This lesson asks what makes an antibody Fv, a paired heavy-chain (HC) and light-chain (LC) variable domain, a better binder for a carrier domain-containing protein from Pseudonocardiaceae. The sequence shown may be only one domain of that protein.

Target: MVMPVAASEHQLRQETHALVGAMAPQPTSELTDRTRLVGDLGYDSVRLIELMMALEQMFDLPRVEQDIVDPAGTVGDVVRLVLEINGRPA

Starting design, HC then LC: VH: DVQLVESGGGLVQPGGSRKLSCAASGFTFDDYKMHWVRQAPEMGLEWVAYINPNGKYKYYGDTVKGRFTISRDNPKNTLFLQMTSLRSEDTAMYYCARNDEDDSGIPIGMGYWGQGTSVTVSS VL: NIMLTQSPSSLAVSAGERVTMSCKSTQSLFVPGLNKNSLAWYQQKPGQSPKLLIYWASNRYSGVPDRFTGSGSGTDFTLTINSVQPEDLAVYYCHQRYNGRTFGGGTKLEIK

Modelled complex:
Amino acid sequence: MVMPVAASEHQLRQETHALVGAMAPQPTSELTDRTRLVGDLGYDSVRLIELMMALEQMFDLPRVEQDIVDPAGTVGDVVRLVLEINGRPA
Amino acid sequence: DVQLVESGGGLVQPGGSRKLSCAASGFTFDDYKMHWVRQAPEMGLEWVAYINPNGKYKYYGDTVKGRFTISRDNPKNTLFLQMTSLRSEDTAMYYCARNDEDDSGIPIGMGYWGQGTSVTVSS
Amino acid sequence: NIMLTQSPSSLAVSAGERVTMSCKSTQSLFVPGLNKNSLAWYQQKPGQSPKLLIYWASNRYSGVPDRFTGSGSGTDFTLTINSVQPEDLAVYYCHQRYNGRTFGGGTKLEIK
């Protein structure tokens, strides 16, 4: 019997960066935690909702209205949310 | 090897309370999201509740919201379901289940289930 | 609320036959950005706990035989067993987590 291993902080961070970058209206080859979702990557309100849905599905996060990604935030803010909900320190 | 063992079921009167336990072993319990799923006699499956690894985020099915509380004691490798205001339609086998991910952190579903504990709500 | 309708409710086949069962969703389960459908299949043999078979509509869980194939997208999904074995006697449930978490009513497979 093979026991699955829960995703590490590094894996969660890497997958989050990849998803945010792939969905960005203005894609870039260099994402950092300081990269802004709206200001640098061109997300608008619709695309932010789609990103939240994709994050919920990719990381099996529960759908909750009060747990909404901050639209003025950065890639690092998204990473922090993903890590917190998966029970990892940021 | 992964094991999940539910306990705490039994006969309870309508309006009563019951706390179910799920003892986990064979894995690092506090790394995993956990679920409760129930199955009424001769019926299908119904998802009941979810809790994230550190216990901060909890979510419930509409039929139990406000009456049931999921919790975990990570040092003791134990998951709980506190049930209150029990109704006859809560009669079911209750399973705990571990949410699994692949090597890349992609969720794959409830890969490990316990054997279940039976709750009967009857006057 | 997303409802999942499975058909048929039950069927009986001989060992070695090909079986196909359906799961239909009231809403699309396709996740833009991931290009994946948020649907899983579970198997429950008599007297046992459910077991995961298929995730993301078409991926086999570890240890699941190649005869089990998941397919479909959007609202229409199919589980196929290419050469049914006696040990495949079970109820099969589809499950979605696109919005909320719900199971279909199940398809009971009997082997003649």

Residues are numbered sequentially along each chain as shown, not by an antibody scheme. All structures and outcomes here are computed from models and interface scores; nothing has been measured in a laboratory.

In the starting model, the binder covers a surface built from helices and loops. The LC sits over the target's helical stretch around Met53 to Met58: LC Val31, Leu34 and Trp56 pack there, and LC Arg97 and Arg101 form salt bridges with target Asp60. The HC reaches the loop from Phe59 to Pro62 and the chain end around Glu84 to Gly87. HC Lys33 bonds to Asn86 and to the backbone of Phe59, while HC Tyr57 bonds to Glu84.

Each mutant below is compared with the parent, the best design so far. An edit that improves the prediction is carried forward; otherwise the parent stays.

**Problem:** LC Asn99 lies in the third light-chain loop, CDR-L3, and only grazes target Arg63. What consequence does LC Asn99 to Tyr have for binding?

**Solution:** None; predicted binding is about unchanged, and the parent stays. Tyr99 does pack against Arg63, and HC Tyr59 joins it there. Arg63 probably lies at the margin of the interface, where added contact earns little.

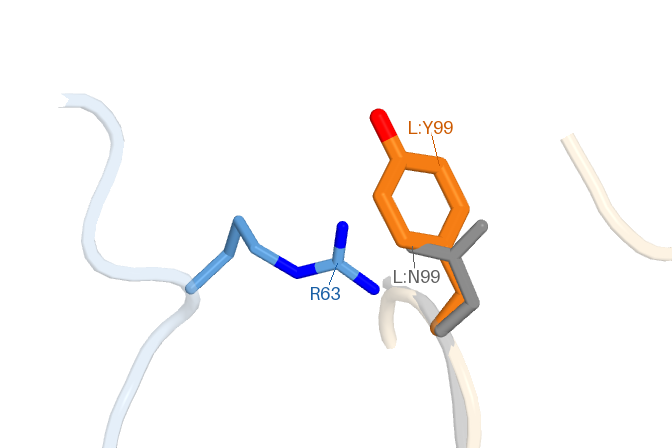
LC Asn99 to Tyr near target Arg63, with the old side chain gray, the new one orange and the target blue. Here and below, any dashes link polar atoms that lie close in one sampled model; only those that persist from model to model count as bonds in the text.

**Problem:** HC Tyr59, in CDR-H2, packs against target Pro62. Would the HC Tyr59 to Phe mutant, which lacks only the hydroxyl, be preferred over the parent?

**Solution:** No; neither is predicted to bind better, so the parent stays. Phe59 keeps the packing on Pro62. The ring probably does the work here, since the hydroxyl made no steady contact.

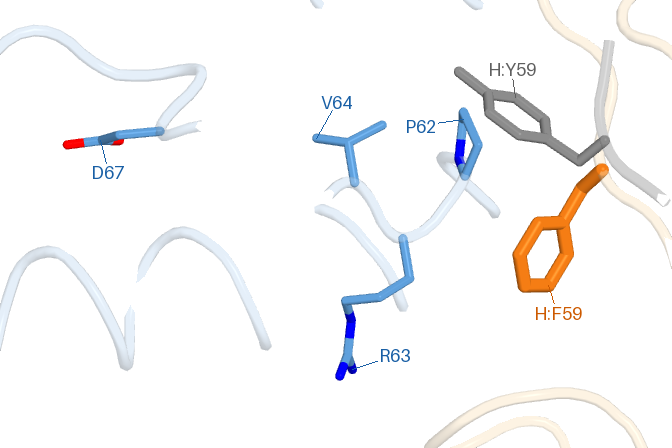
HC Tyr59 to Phe, with target Pro62, Arg63, Val64 and Asp67.

**Problem:** Return to LC Asn99, beside target Arg63, and remove its side chain. Is LC Asn99 to Gly predicted to strengthen or weaken binding?

**Solution:** Neither; predicted binding stays about the same, and the parent stays. Gly99 has no steady target contact, and HC Tyr50 loses its packing on Pro62. Since a large ring and no side chain at all score alike, this position appears tolerant.

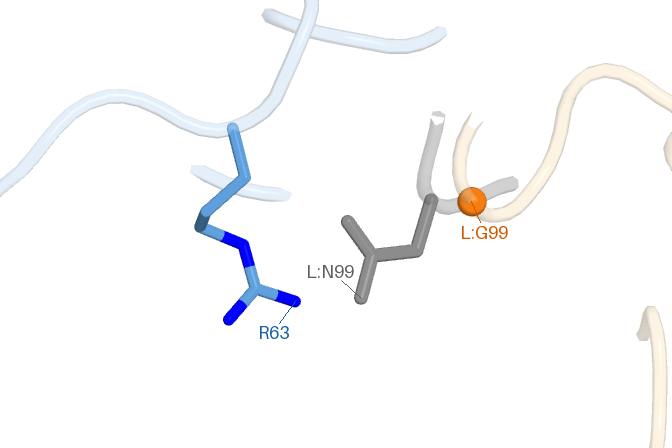
LC Asn99 to Gly near target Arg63.

**Problem:** LC Arg97, in CDR-L3, forms a salt bridge with target Asp60 and packs on it. Its side chain also bonds to the backbone of Gln57, and its own backbone bonds to Gln57. What consequence does LC Arg97 to Lys have?

**Solution:** Very little; predicted binding is about the same, and the parent stays. Lys97 keeps the salt bridge and both hydrogen bonds, losing only the packing on Asp60. Nearby, HC Lys33 now packs on Asp60, and HC Tyr50 trades its Pro62 packing for a bond to Asp60's backbone. The preserved positive charge is the likely reason for the tie.

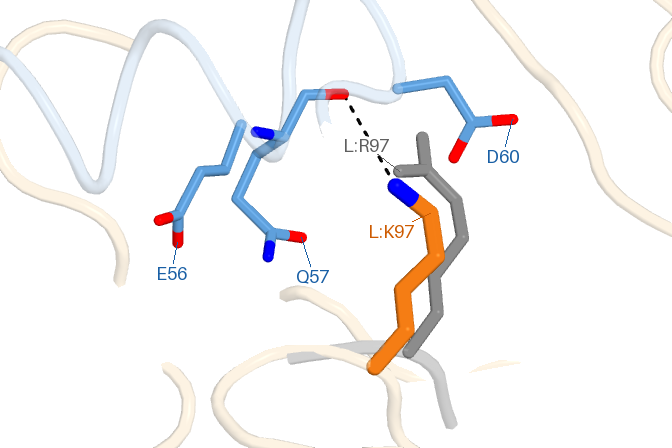
LC Arg97 to Lys, with target Glu56, Gln57 and Asp60.

**Problem:** HC Ser104, in CDR-H3, comes near target Glu15 without a firm contact. Would HC Ser104 to Lys, which offers that acid a positive charge, be preferred over the parent?

**Solution:** No; the prediction favors neither, and the parent stays. Lys104 makes only slight contact with Ala7 and Glu15. Opposite charge probably brings little when no steady salt bridge forms.

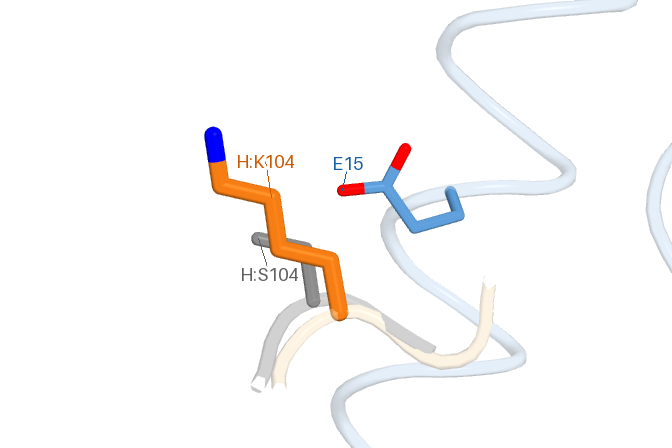
HC Ser104 to Lys near target Glu15.

**Problem:** Now reverse the charge at LC Arg97, the partner of target Asp60 and Gln57. Is LC Arg97 to Glu predicted to strengthen or weaken binding?

**Solution:** It is predicted to weaken it by a large margin, so the parent stays. The model no longer settles on a reliable placement, leaving no new contacts to read. Putting a negative side chain where Arg97 faced the negative Asp60 likely causes repulsion.

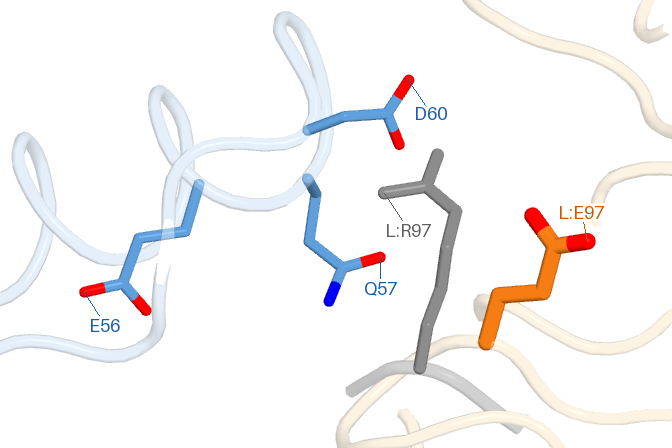
LC Arg97 to Glu, with target Glu56, Gln57 and Asp60.

**Problem:** HC Lys56, in CDR-H2, forms a salt bridge with target Glu84. What consequence does HC Lys56 to Arg have?

**Solution:** None to speak of; predicted binding holds level, and the parent stays. Arg56 forms the same salt bridge. Either positive side chain seems to suit this acidic neighbor.

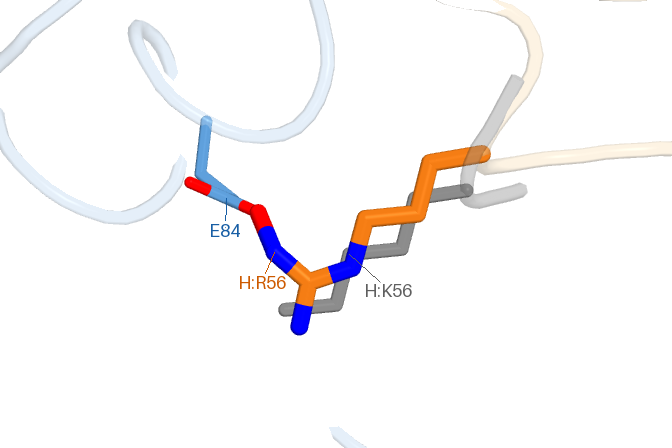
HC Lys56 to Arg near target Glu84.

**Problem:** LC Arg101, also in CDR-L3, forms a second salt bridge with target Asp60. Would LC Arg101 to Ser, small and uncharged, be preferred over the parent?

**Solution:** No, the parent is predicted to bind better and is kept. Ser101 has no steady target contact. LC Pro32 gains packing on Glu50, but this does not make up the difference. The lost charge pairing with Asp60 is the likely cause, even with Arg97 still present.

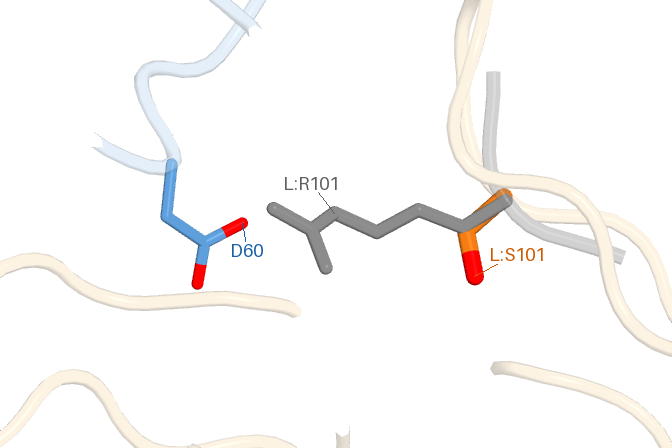
LC Arg101 to Ser near target Asp60.

**Problem:** HC Pro53, in CDR-H2, packs on target Asn86. Is HC Pro53 to Thr predicted to strengthen or weaken binding?

**Solution:** Neither; the prediction stays about level, and the parent stays. The whole pose shifts: Thr53 has no steady contact, HC Asp103 loses its backbone bond to Gln11, and LC Pro32 packs on Glu50. With so much moving at once, the contacts do not isolate what Thr53 itself does.

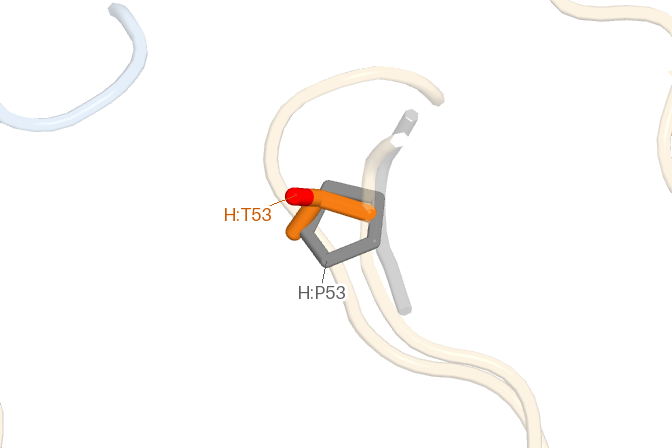
HC Pro53 to Thr, with the old binder laid onto the new pose and no target residue close enough to draw.

**Problem:** HC Asp31, in CDR-H1, lies near target Ala6 and Arg88 but has only slight contact with them. What consequence does HC Asp31 to Tyr have?

**Solution:** Binding is predicted to become stronger, so Tyr31 is carried forward into the new parent. It packs on Arg88 and Pro89, and its backbone bonds to Arg88. Nearby, HC Asp30 packs on Pro89, HC Asn54 gains a backbone-to-backbone bond with Gly87, and HC Tyr57 takes up the Pro62 packing that HC Tyr59 gives up. A broad aromatic ring likely offers this surface more to pack against than a small acid does.

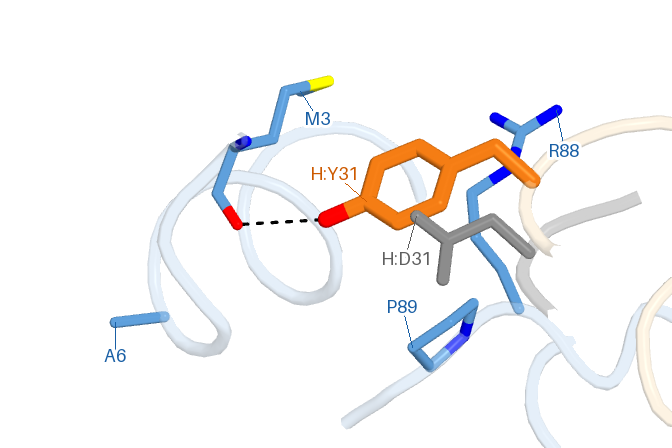
HC Asp31 to Tyr, with target Met3, Ala6, Arg88 and Pro89.

**Problem:** HC Gly105, in CDR-H3, skims target Gln11. Would HC Gly105 to Pro be preferred over the parent?

**Solution:** No; neither is predicted to bind better, and the parent stays. Pro105 packs on Leu12, Glu15 and Phe59, yet the prediction does not improve. The contacts do not explain why.

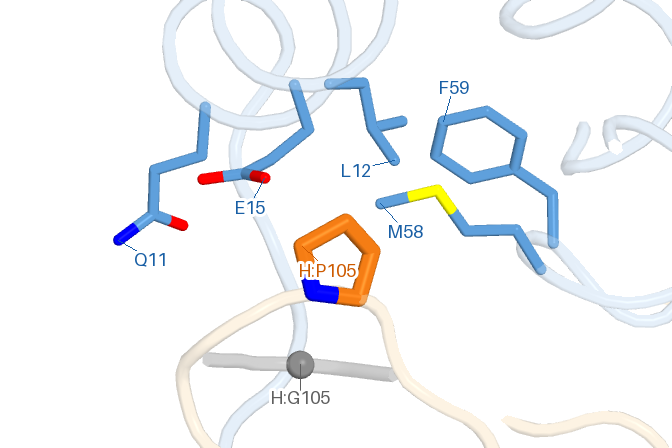
HC Gly105 to Pro, with target Gln11, Leu12, Glu15, Met58 and Phe59.

**Problem:** In the current parent, HC Asn54, in CDR-H2, packs on target Gly87 and shares a backbone-to-backbone hydrogen bond with it. Is HC Asn54 to Asp predicted to strengthen or weaken binding?

**Solution:** It is predicted to strengthen it, and Asp54 joins Tyr31 in the parent. Yet Asp54 makes the same contacts with Gly87 that Asn54 made, so the contacts do not explain the gain.

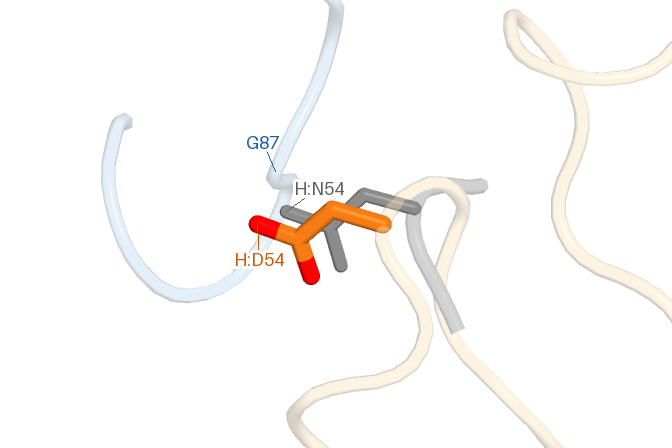
HC Asn54 to Asp near target Gly87.

**Problem:** LC Arg97 still holds its salt bridge to target Asp60 and its bonds to Gln57. What consequence does LC Arg97 to Leu have, replacing charge with a greasy side chain?

**Solution:** Binding is predicted to become far weaker, and the parent stays. Again the model finds no dependable pose. Lys was tolerated here but Glu and Leu were not, so a positive charge facing Asp60 is probably what matters.

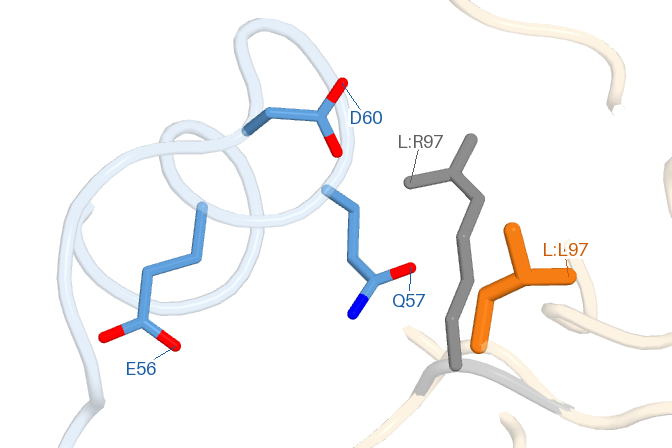
LC Arg97 to Leu, with target Glu56, Gln57 and Asp60.

**Problem:** LC Tyr98, in CDR-L3, packs on target Met53, and its backbone bonds to Gln57. Would LC Tyr98 to His be preferred over the parent?

**Solution:** No, the parent is predicted to bind better and is kept. His98 keeps the backbone bond but loses the Met53 packing. Farther away, HC Tyr31 loses its backbone bond to Arg88 and HC Pro53 its packing there, though HC Pro107 gains packing on Met58. The smaller, more polar ring is probably a poorer match for greasy Met53.

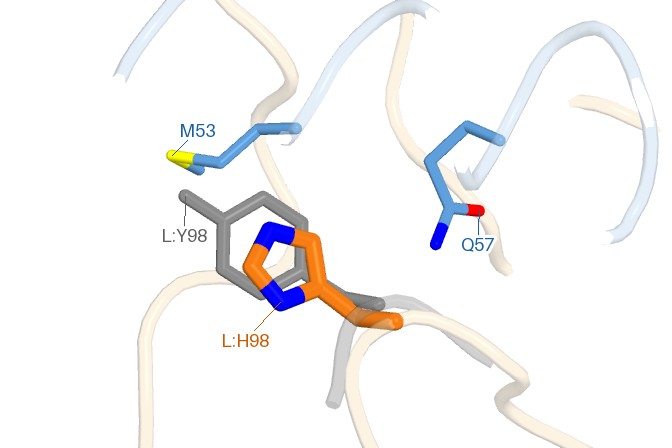
LC Tyr98 to His, with target Met53 and Gln57.

**Problem:** HC Pro107, in CDR-H3, packs on target Phe59 and Asp60. Is HC Pro107 to Phe predicted to strengthen or weaken binding?

**Solution:** It is predicted to strengthen it, so Phe107 is carried forward with Tyr31 and Asp54. It packs on Asp60, gives up Phe59 and gains a backbone-to-backbone bond with Met58. LC Arg97 adds a side-chain bond to Gln57 and packs on it. HC Ser104 packs on Glu15 but loses its backbone bond to Gln11, and HC Ile106 loses packing on Glu15 and Phe59. The larger aromatic side chain may favor this rearranged fit.

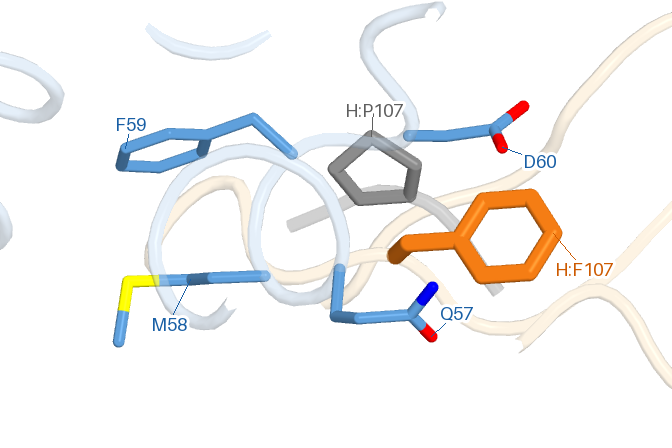
HC Pro107 to Phe, with target Gln57, Met58, Phe59 and Asp60.

**Problem:** HC Asp54 packs on target Gly87 and shares a backbone-to-backbone bond with it. What consequence does HC Asp54 to Asn, the reverse of an earlier edit, have in the current parent?

**Solution:** None; predicted binding is about unchanged, and Asp54 stays. Asn54 makes the same contacts. The earlier advantage of Asp therefore does not show in this parent, and its cause remains open.

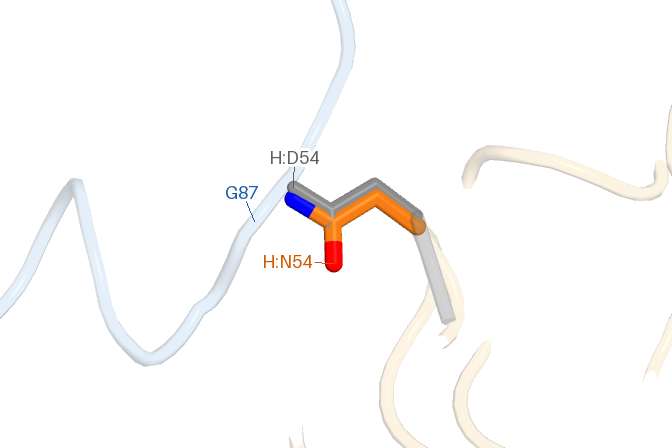
HC Asp54 to Asn near target Gly87.

**Problem:** HC Phe107 packs on target Asp60 and shares a backbone-to-backbone bond with Met58. Would HC Phe107 to Val be preferred over the parent?

**Solution:** No, the parent is predicted to bind better, so Phe107 stays. Val107 keeps both contacts, but HC Asp54 loses its backbone bond with Gly87, and LC Arg97 packs on Asp60 instead of Gln57. Val's smaller, non-aromatic side chain probably supports the surrounding fit less well.

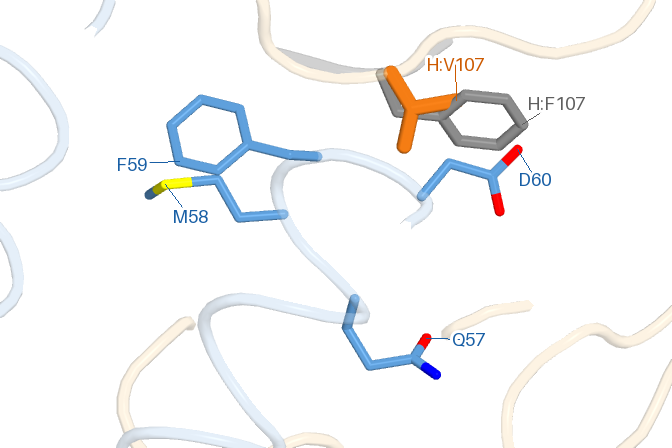
HC Phe107 to Val, with target Gln57, Met58, Phe59 and Asp60.

**Problem:** HC Tyr57, in CDR-H2, bonds to target Glu84 and packs on Glu84 and Ile85. Is HC Tyr57 to Phe predicted to strengthen or weaken binding?

**Solution:** Neither; predicted binding stays about the same, and the parent stays. Phe57 loses the hydrogen bond but keeps the packing on both residues. The ring probably contributes more than the hydroxyl.

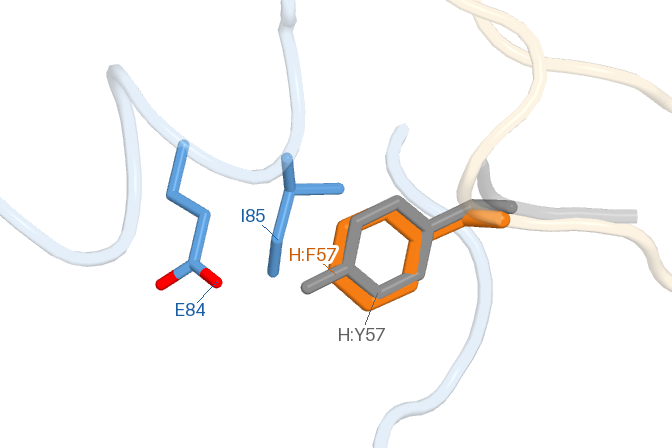
HC Tyr57 to Phe, with target Glu84 and Ile85.

The overall best design carries three edits: HC Asp31 to Tyr, HC Asn54 to Asp and HC Pro107 to Phe. It is predicted to bind far better than the starting design, and its modelled interface is confident.

Final design, HC then LC: VH: DVQLVESGGGLVQPGGSRKLSCAASGFTFDYYKMHWVRQAPEMGLEWVAYINPDGKYKYYGDTVKGRFTISRDNPKNTLFLQMTSLRSEDTAMYYCARNDEDDSGIFIGMGYWGQGTSVTVSS VL: NIMLTQSPSSLAVSAGERVTMSCKSTQSLFVPGLNKNSLAWYQQKPGQSPKLLIYWASNRYSGVPDRFTGSGSGTDFTLTINSVQPEDLAVYYCHQRYNGRTFGGGTKLEIK

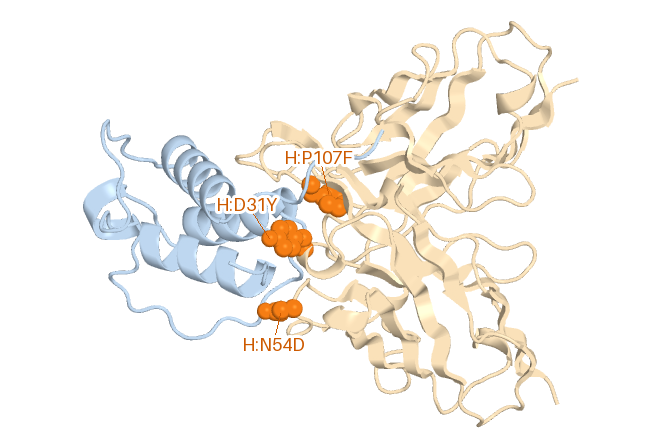
The whole final complex, with the target pale blue, the binder pale orange, and side chains that differ from the start shown as orange spheres.

What does this target want from a binder? The predictions favor positive charge facing target Asp60. LC 97 should be Arg or Lys, never Glu or Leu, and LC 101 should keep its Arg rather than become Ser. They also favor aromatic side chains in three places: Tyr at HC 31 against Arg88 and Pro89, Phe at HC 107 beside Met58 and Asp60, and Tyr at LC 98 against Met53. At these positions, avoid Asp, Pro or Val, and His, respectively.

At HC 57 and HC 59, Tyr and Phe score alike, so keep a ring and treat the hydroxyl as optional. HC 56 accepts Lys or Arg near Glu84. Asp at HC 54 helped in one parent but tied with Asn in a later one, so hold that preference loosely. LC 99, HC 53, HC 104 and HC 105 tolerated the edits tried, making them poor places to expect large gains. New contacts there did not improve the prediction, a reminder that more contact alone is not a reliable guide.